The binder covers a largely hydrophobic, mostly helical surface on a bacterial 3-hydroxyacyl-CoA dehydrogenase C-terminal domain-containing protein.

Target: MKKEQSGYVLDSLLIPLLVAGLKLWANGVADAATIDKTWMIATGSPFGPMAILDKNGMKTNYNIFNELAKTDPSLQQPAEKLKAELVDTNKLGEATGEGFYQYPNPAYLAKDFLSLSD

Starting binder, 78 residues: SSERREKKKKALKILRAILKEIKKFFLDLFDRIAKNYEKNGFSSDEDEEELEEFLKEAFKFMSDMRDNYEKRLKKYLS

In silico complex, binder last:
Amino acid sequence: MKKEQSGYVLDSLLIPLLVAGLKLWANGVADAATIDKTWMIATGSPFGPMAILDKNGMKTNYNIFNELAKTDPSLQQPAEKLKAELVDTNKLGEATGEGFYQYPNPAYLAKDFLSLSD
Amino acid sequence: SSERREKKKKALKILRAILKEIKKFFLDLFDRIAKNYEKNGFSSDEDEEELEEFLKEAFKFMSDMRDNYEKRLKKYLS
């Protein structure tokens, strides 16, 4: 009957998290790996938002962001940048061997990915 | 050291930016729901209470994450 509130809250953060990741990347605030490291360290999650975008596929991501941009104009330029840099160049994510990361050996699977010592 | 402190400062800046965007998303959503309720009426007091409780829990989750982040960073800074 009642949802477990932690799990419900975390699942409900997914779309906002992907939006946050896209905006930070598109506005040049940080690269994909830095955004993902930050989230993974903060939460203990095995993936950050940019890796999740690669798993979803860039055509799917673009459709979602383009729909959201109808009511949030701040997403128009980020969605267009995603299309121009990834969709139009066939860097559609894990399925095409490249998205924000290179596959099959993406950086976020490296043993020392979360190290900030260097 | 100043190098370690600078790495920590940069990491905190990125986390704060992520959380700011998530918070903005939720506040914009709540504003749109509230305006829709003003036009069309609430479906029930329970629906409003559930939304408020969700927002309270989401913001608490993010505040706790931010408070713990500096401690967690120690494990990844040398």

All structures and outcomes here are computed, reflecting a model's view of the interface rather than any experiment. Each variant is built on and compared with the reference, the best design so far. Changed residues belong to the binder, and the residues they contact belong to the target.

## Variant 1

Lys7 hydrogen-bonds to the Leu116 backbone, Ile18 touches Leu24, Thr38 and Trp39, and Phe61 covers Val9, Leu10 and Leu13. Which binds more tightly, the K7H, I18V, F61A variant or the reference?

Prediction: The reference, by far. The variant cannot be placed reliably, perhaps because two hydrophobic contacts shrink at once.

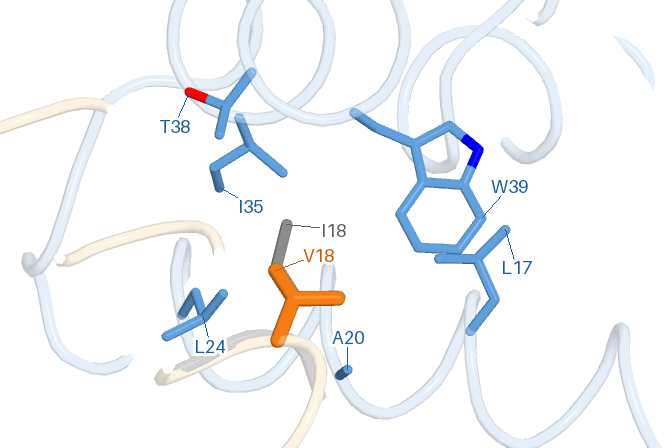
I18V near Leu24, Thr38 and Trp39, with the old side chain gray, the new one orange and target residues blue. Here and below, any dashes link polar atoms that lie close in one sampled model; the text goes by what most predictions agree on, which may be fewer bonds.

## Variant 2

Ile18 lies against Leu24, Thr38 and Trp39. What is the expected effect of I18L on binding?

Prediction: Essentially none. Leucine meets Ala20, Leu24 and Ile35, apparently an even exchange of hydrophobic contacts. The reference keeps isoleucine.

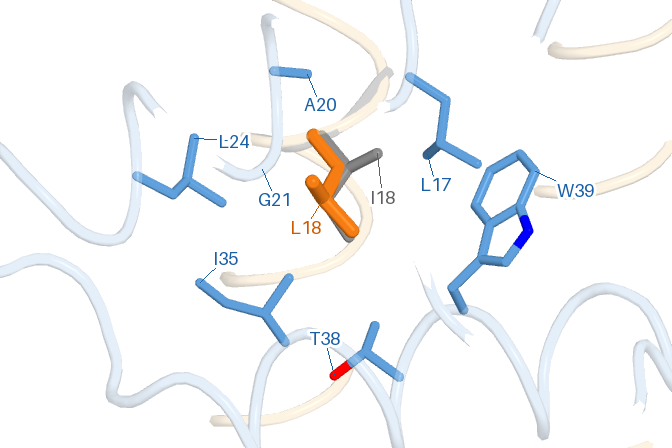
I18L among Ala20, Leu24, Ile35 and Trp39.

## Variant 3

Phe26 touches Leu13 and Pro16, Tyr69 touches Ile41 and Ala42, and Leu77 touches Leu116. True or false: F26W, Y69G and L77F together strengthen binding.

Prediction: True, and this becomes the reference. Trp26 meets Ser12, Gly69 only grazes Ala42, and Phe77 retains Leu116. Removing tyrosine may ease crowding, but no change is tested alone.

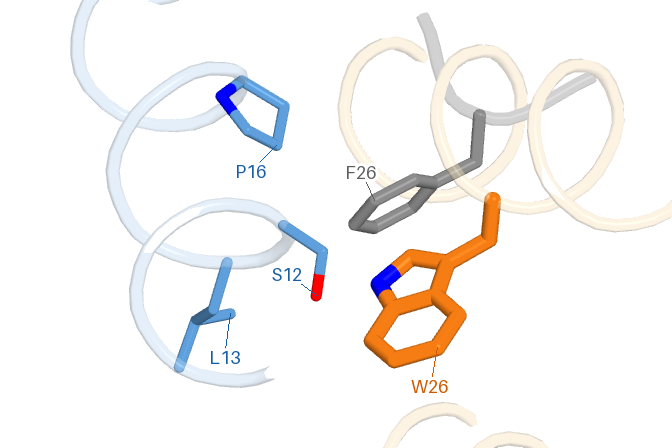
F26W beside Ser12, Leu13 and Pro16.

## Variant 4

On the first helix, Leu15 contacts Trp39 and Ala42, Ala17 contacts Leu24, Ile22 contacts Leu13 and Pro16, and Leu29 contacts Tyr8. Does the reference or the L15M, A17G, I22L, L29V variant bind more tightly?

Prediction: The reference, by a wide margin. Met15 keeps both partners, but Gly17 loses Leu24, Leu22 loses Leu13 and Val29 loses Tyr8. Thinner hydrophobic packing is the likely cost.

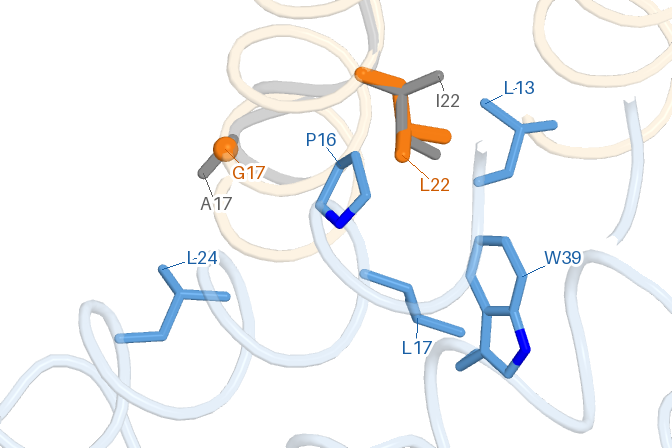
I22L and A17G with Leu13, Pro16 and Leu24.

## Variant 5

Glu21 forms a salt bridge with Lys23, Ile22 touches Leu13 and Pro16, and Lys24 pairs with Asp72 while lying near Lys23. What should E21L, I22E and K24R do to binding?

Prediction: Diminish it greatly. Both salt bridges vanish, and Glu22 brings a charge against nonpolar Pro16, which is probably unfavorable.

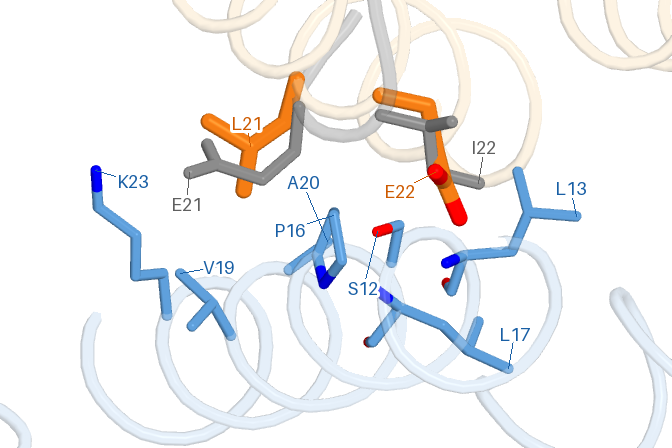
E21L and I22E near Pro16, Val19, Ala20 and Lys23.

## Variant 6

Ala11 grazes Thr38, Ile22 touches Leu13 and Pro16, Phe61 touches Leu13, and Tyr76 hydrogen-bonds to the Leu114 and Leu116 backbones. True or false: A11H, I22M, F61I and Y76H tighten binding.

Prediction: True, and all four are carried forward. His11 hydrogen-bonds to Thr38, Met22 spans Pro16, Leu17 and Trp39, Ile61 meets Val9 and Leu10, and His76 keeps the Leu114 bond. The new bond and methionine's reach may both help.

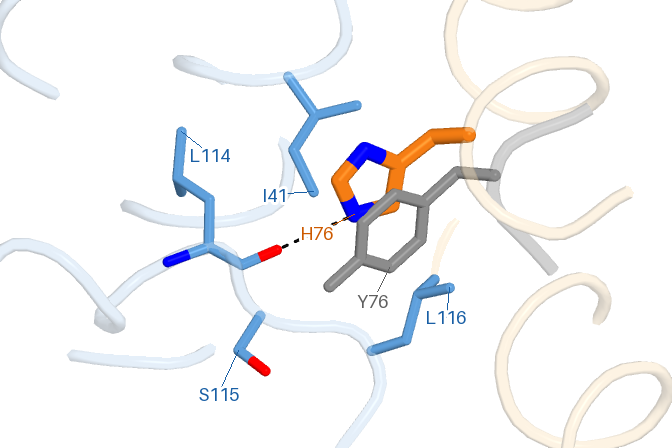
Y76H beside Ile41, Leu114 and Leu116.

## Variant 7

Leu15 touches Trp39 and Ala42, Met22 spans Pro16, Leu17 and Trp39, and Ile61 meets Val9 and Leu10. Compare the L15F, M22I, I61F variant with the reference: which binds more tightly?

Prediction: Neither, so the reference stays. Phe15 keeps its partners, Ile22 loses Trp39 and Phe61 adds Leu13. These sites seem to accept several large hydrophobic shapes.

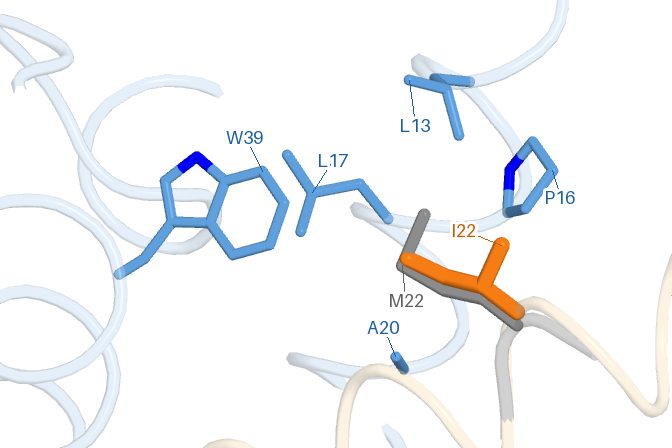
M22I near Pro16, Leu17 and Trp39.

## Variant 8

Lys7 bonds to the Leu116 backbone, Met22 reaches Pro16, Leu17 and Trp39, Trp26 covers Ser12, Leu13 and Pro16, and Asp47 has no steady partner. What effect is expected from K7A, M22F, W26F and D47V?

Prediction: Little or none, and they are dropped. Ala7 and Val47 make no lasting contact, while both phenylalanines touch Leu13. Their packing may offset the lost bond, or that bond may matter little.

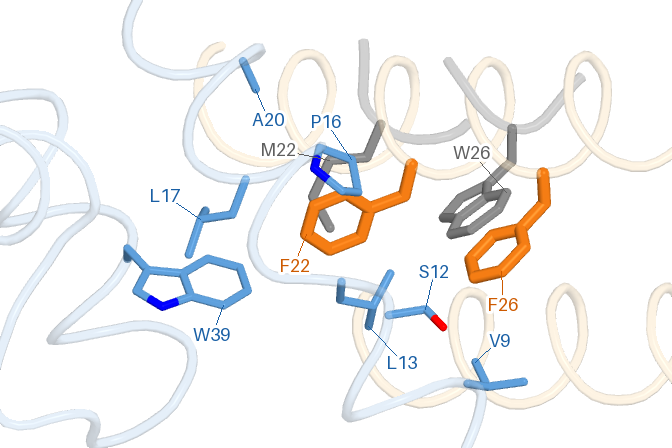
M22F and W26F over Val9, Leu13, Pro16 and Trp39.

## Variant 9

Lys7 bonds to Leu116, Phe54 covers Tyr8, Val9 and Ser12, Ala58 skims Val9 and Leu13, and Gly69 skims Ala42. True or false: K7M, F54H, A58S and G69R strengthen binding.

Prediction: False; binding gets much weaker. Met7 still touches Leu116, His54 keeps only Tyr8, Ser58 loses contact, and Arg69 meets Trp39, Ala42 and Thr43. Polar groups probably suit these hydrophobic patches poorly.

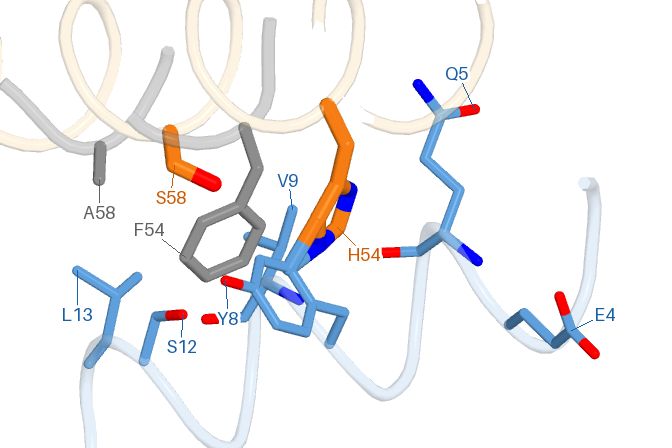
F54H and A58S near Tyr8, Val9, Ser12 and Leu13.

## Variant 10

Glu3, near the binder's N-terminus, has no steady partner. Which binds more tightly, the E3A variant or the reference?

Prediction: They look equivalent, and the reference stays. Alanine is also out of contact, which likely explains the tie.

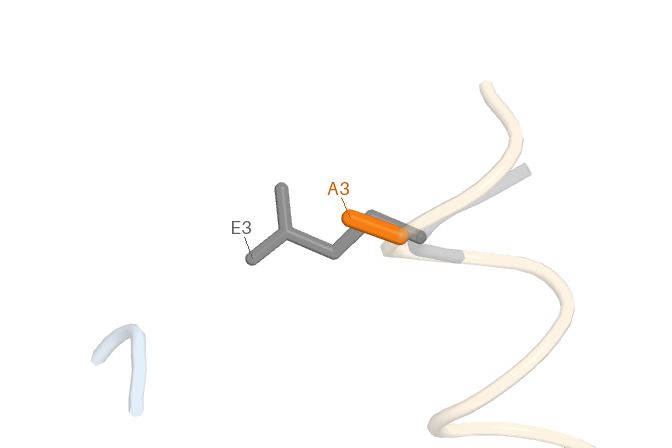
E3A, with no target residue close enough to draw.

## Variant 11

Lys7 bonds to Leu116, Ile14 touches Ala30 and Thr38, Arg32 bonds to the Thr71 backbone, and Phe54 covers Tyr8, Val9 and Ser12. How should K7F, I14R, R32L and F54I affect binding?

Prediction: They diminish it sharply, leaving no trustworthy pose. Losing two hydrogen-bond donors and charging a hydrophobic site could each contribute.

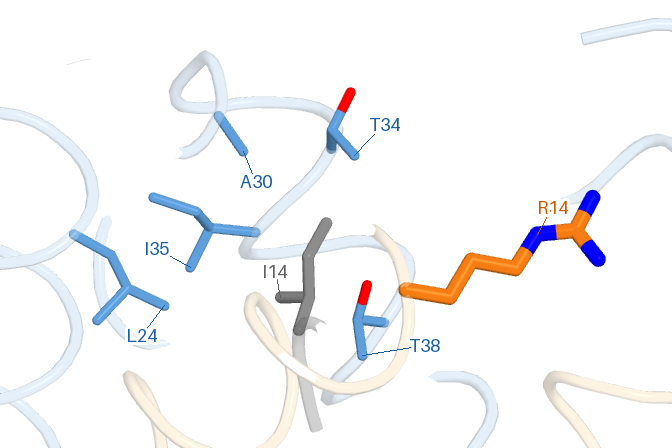
I14R, laid onto the reference's pose, near Ala30, Thr34 and Thr38.

## Variant 12

Leu15 touches Trp39 and Ala42, Arg32 bonds to Thr71, and Arg72 lies along Ala42 and Thr43. True or false: L15T, R32Q and R72K improve binding.

Prediction: False; binding is far weaker and the placement uncertain. Threonine may be too small and polar for Trp39, though the arginine changes could share the blame.

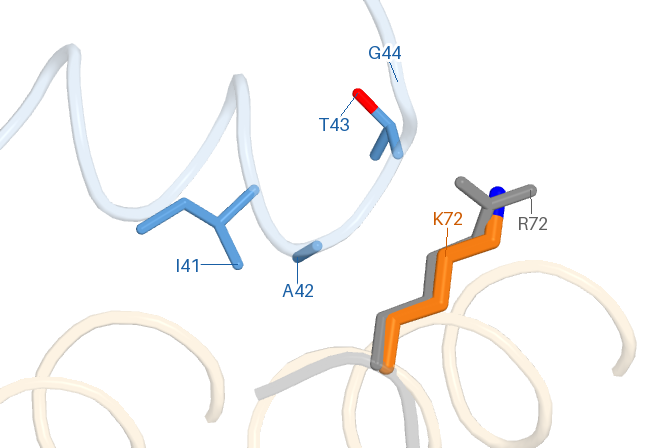
R72K beside Ile41, Ala42 and Thr43.

## Variant 13

Ile14 contacts Ala30 and Thr38, Leu15 and Met22 share Trp39, and Arg72 contacts Ala42 and Thr43. Is the I14S, L15K, M22F, R72K variant or the reference the tighter binder?

Prediction: The reference, by far; the variant has no dependable pose. Phe22 is tolerated in variant 8, so suspicion falls more on the polar replacements at 14 and 15, or on R72K.

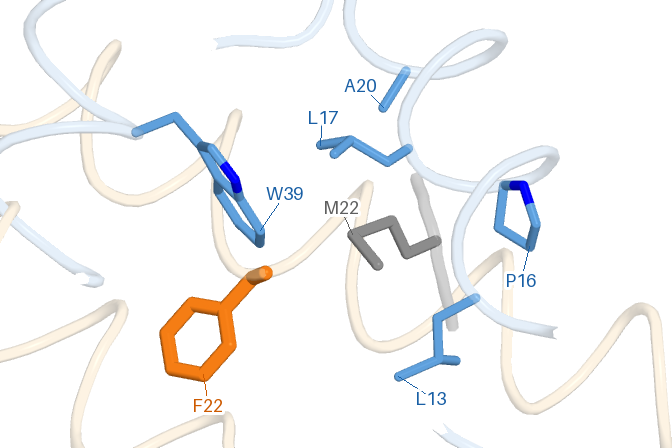
M22F, laid onto the reference's pose, near Pro16, Leu17 and Trp39.

## Variant 14

The binder's Lys23 makes no lasting contact. In brief, what is the expected effect of K23R?

Prediction: No effect, and it is not kept. Arginine preserves the charge and likewise stays clear of the target.

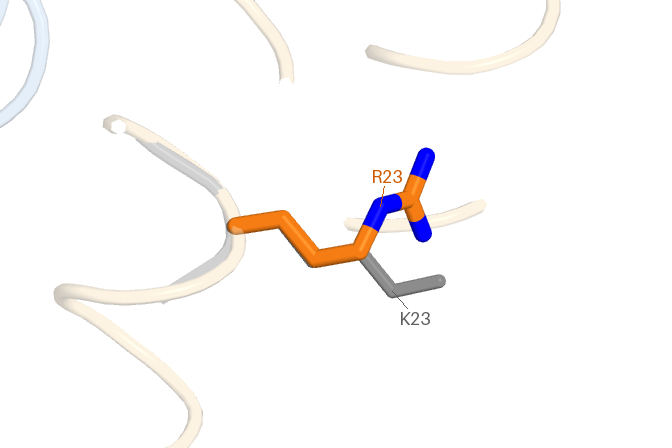
K23R, with no target residue near enough to show.

## Variant 15

Ala17 touches Leu24, Leu19 touches Trp39, and Glu53 has no steady partner. True or false: A17I, L19K and E53L strengthen binding.

Prediction: False; binding gets weaker. Ile17 keeps Leu24 and Leu53 remains unpaired, but Lys19 and the binder's Leu15 both lose Trp39. Uncovering that ring plausibly explains the decline.

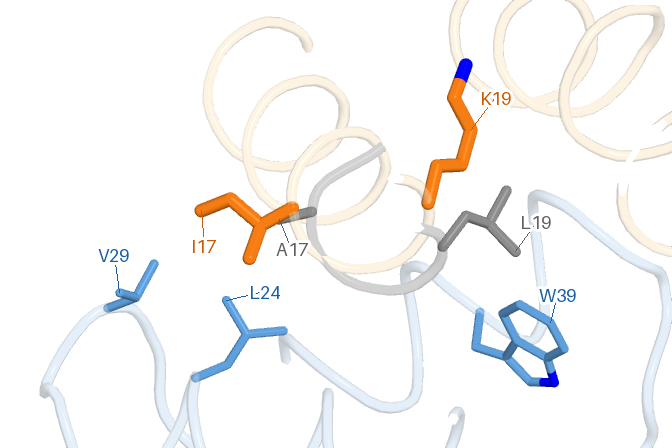
A17I and L19K with Leu24, Val29 and Trp39.

## Variant 16

Arg4 touches Leu116, Ile61 touches Val9 and Leu10, Gly69 skims Ala42, and Arg72 lies along Ala42 and Thr43. Which binds more tightly, the R4M, I61F, G69H, R72W variant or the reference?

Prediction: The reference, by a large margin, and the variant's position is unresolved. Phe61 is tolerated in variant 7, so two new rings crowding Ala42 are a likelier cause.

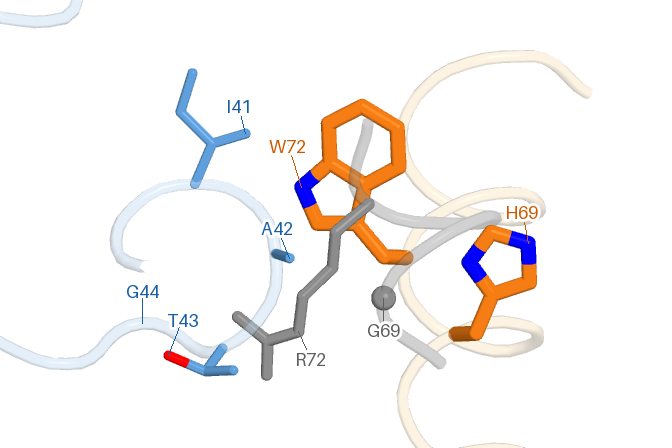
R72W and G69H, laid onto the reference's pose, near Ile41, Ala42 and Thr43.

## Variant 17

Leu19 touches Trp39, Lys24 sits near the like-charged Lys23, and Ala58 skims Val9 and Leu13. What should L19Y, K24P and A58V do to binding?

Prediction: Reduce it greatly. Val58 meets Leu13, but Tyr19 loses Trp39 and Pro24 makes no contact. Proline lacks a backbone NH and may distort the first helix.

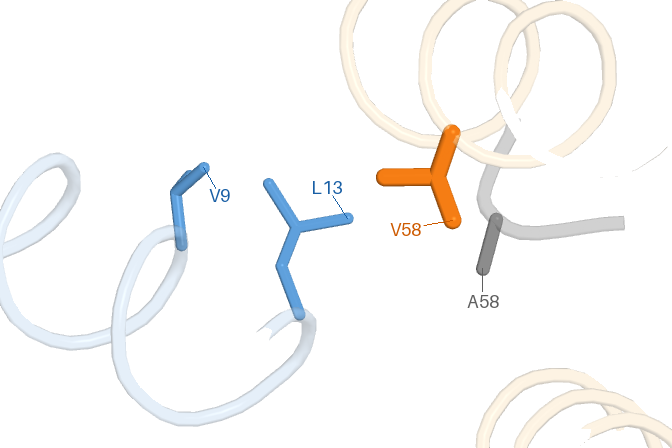
A58V beside Val9 and Leu13.

## Variant 18

Ala58, on the second helix, lightly touches Val9 and Leu13. True or false: A58G strengthens binding.

Prediction: True, and it becomes the reference. Glycine's own contacts remain faint, but the binder's Trp26 gains Val9, Met65 gains Trp39, and Arg32 adds a hydrogen bond to Thr71. Removing the methyl group may let the binder settle closer.

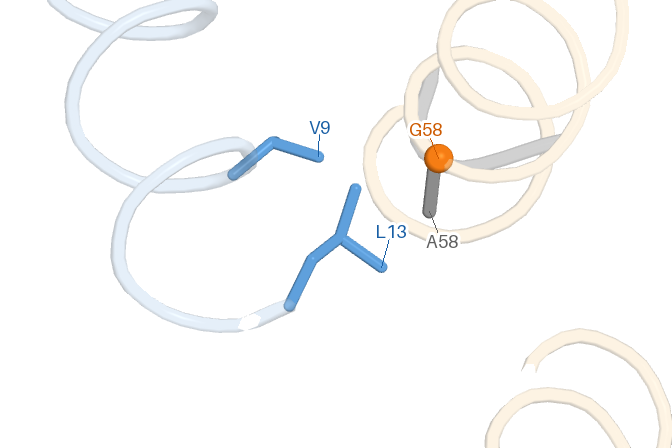
A58G beside Val9 and Leu13.

## What this target wants

The best design comes from variant 18 and carries A11H, I22M, F26W, A58G, F61I, Y69G, Y76H and L77F. It is predicted to bind far better than the start, with a confidently modelled interface.

Final binder: SSERREKKKKHLKILRAILKEMKKFWLDLFDRIAKNYEKNGFSSDEDEEELEEFLKEGFKIMSDMRDNGEKRLKKHFS

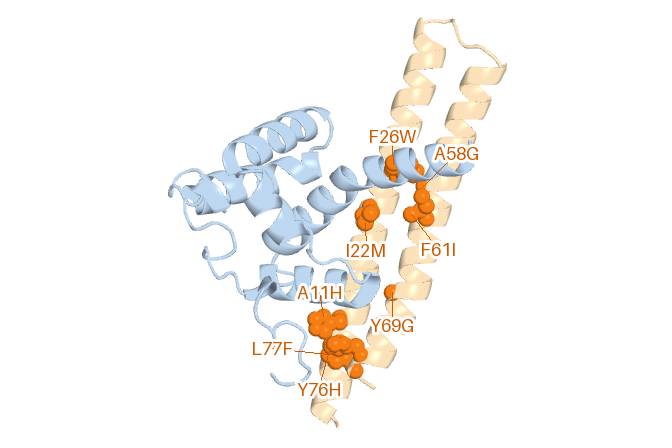
The final complex, with the target pale blue, the binder pale orange and side chains that differ from the start as orange spheres.

The predictions favor broad hydrophobic coverage. Binder positions 15, 18, 19, 22 and 65 surround the target's Trp39 with leucine, isoleucine and methionine. Aromatics at 25, 26 and 54, with a large nonpolar residue at 61, cover the target helix from Val9 to Val19. The binder's Leu73, His76 and Phe77 gather around the target's Ile41.

Polar contacts complete the modelled interface: binder His11 with target Thr38, Glu21 with Lys23, Arg32 with Thr71, and Arg72 and His76 with the backbones of Thr43 and Leu114. Glycine is favored at binder position 58 and, less certainly, at 69.

The predictions argue against polar or charged residues at binder positions 14, 15, 19 and 22, added bulk at 58 and 69, and proline within a helix, although these warnings all rest on combined changes.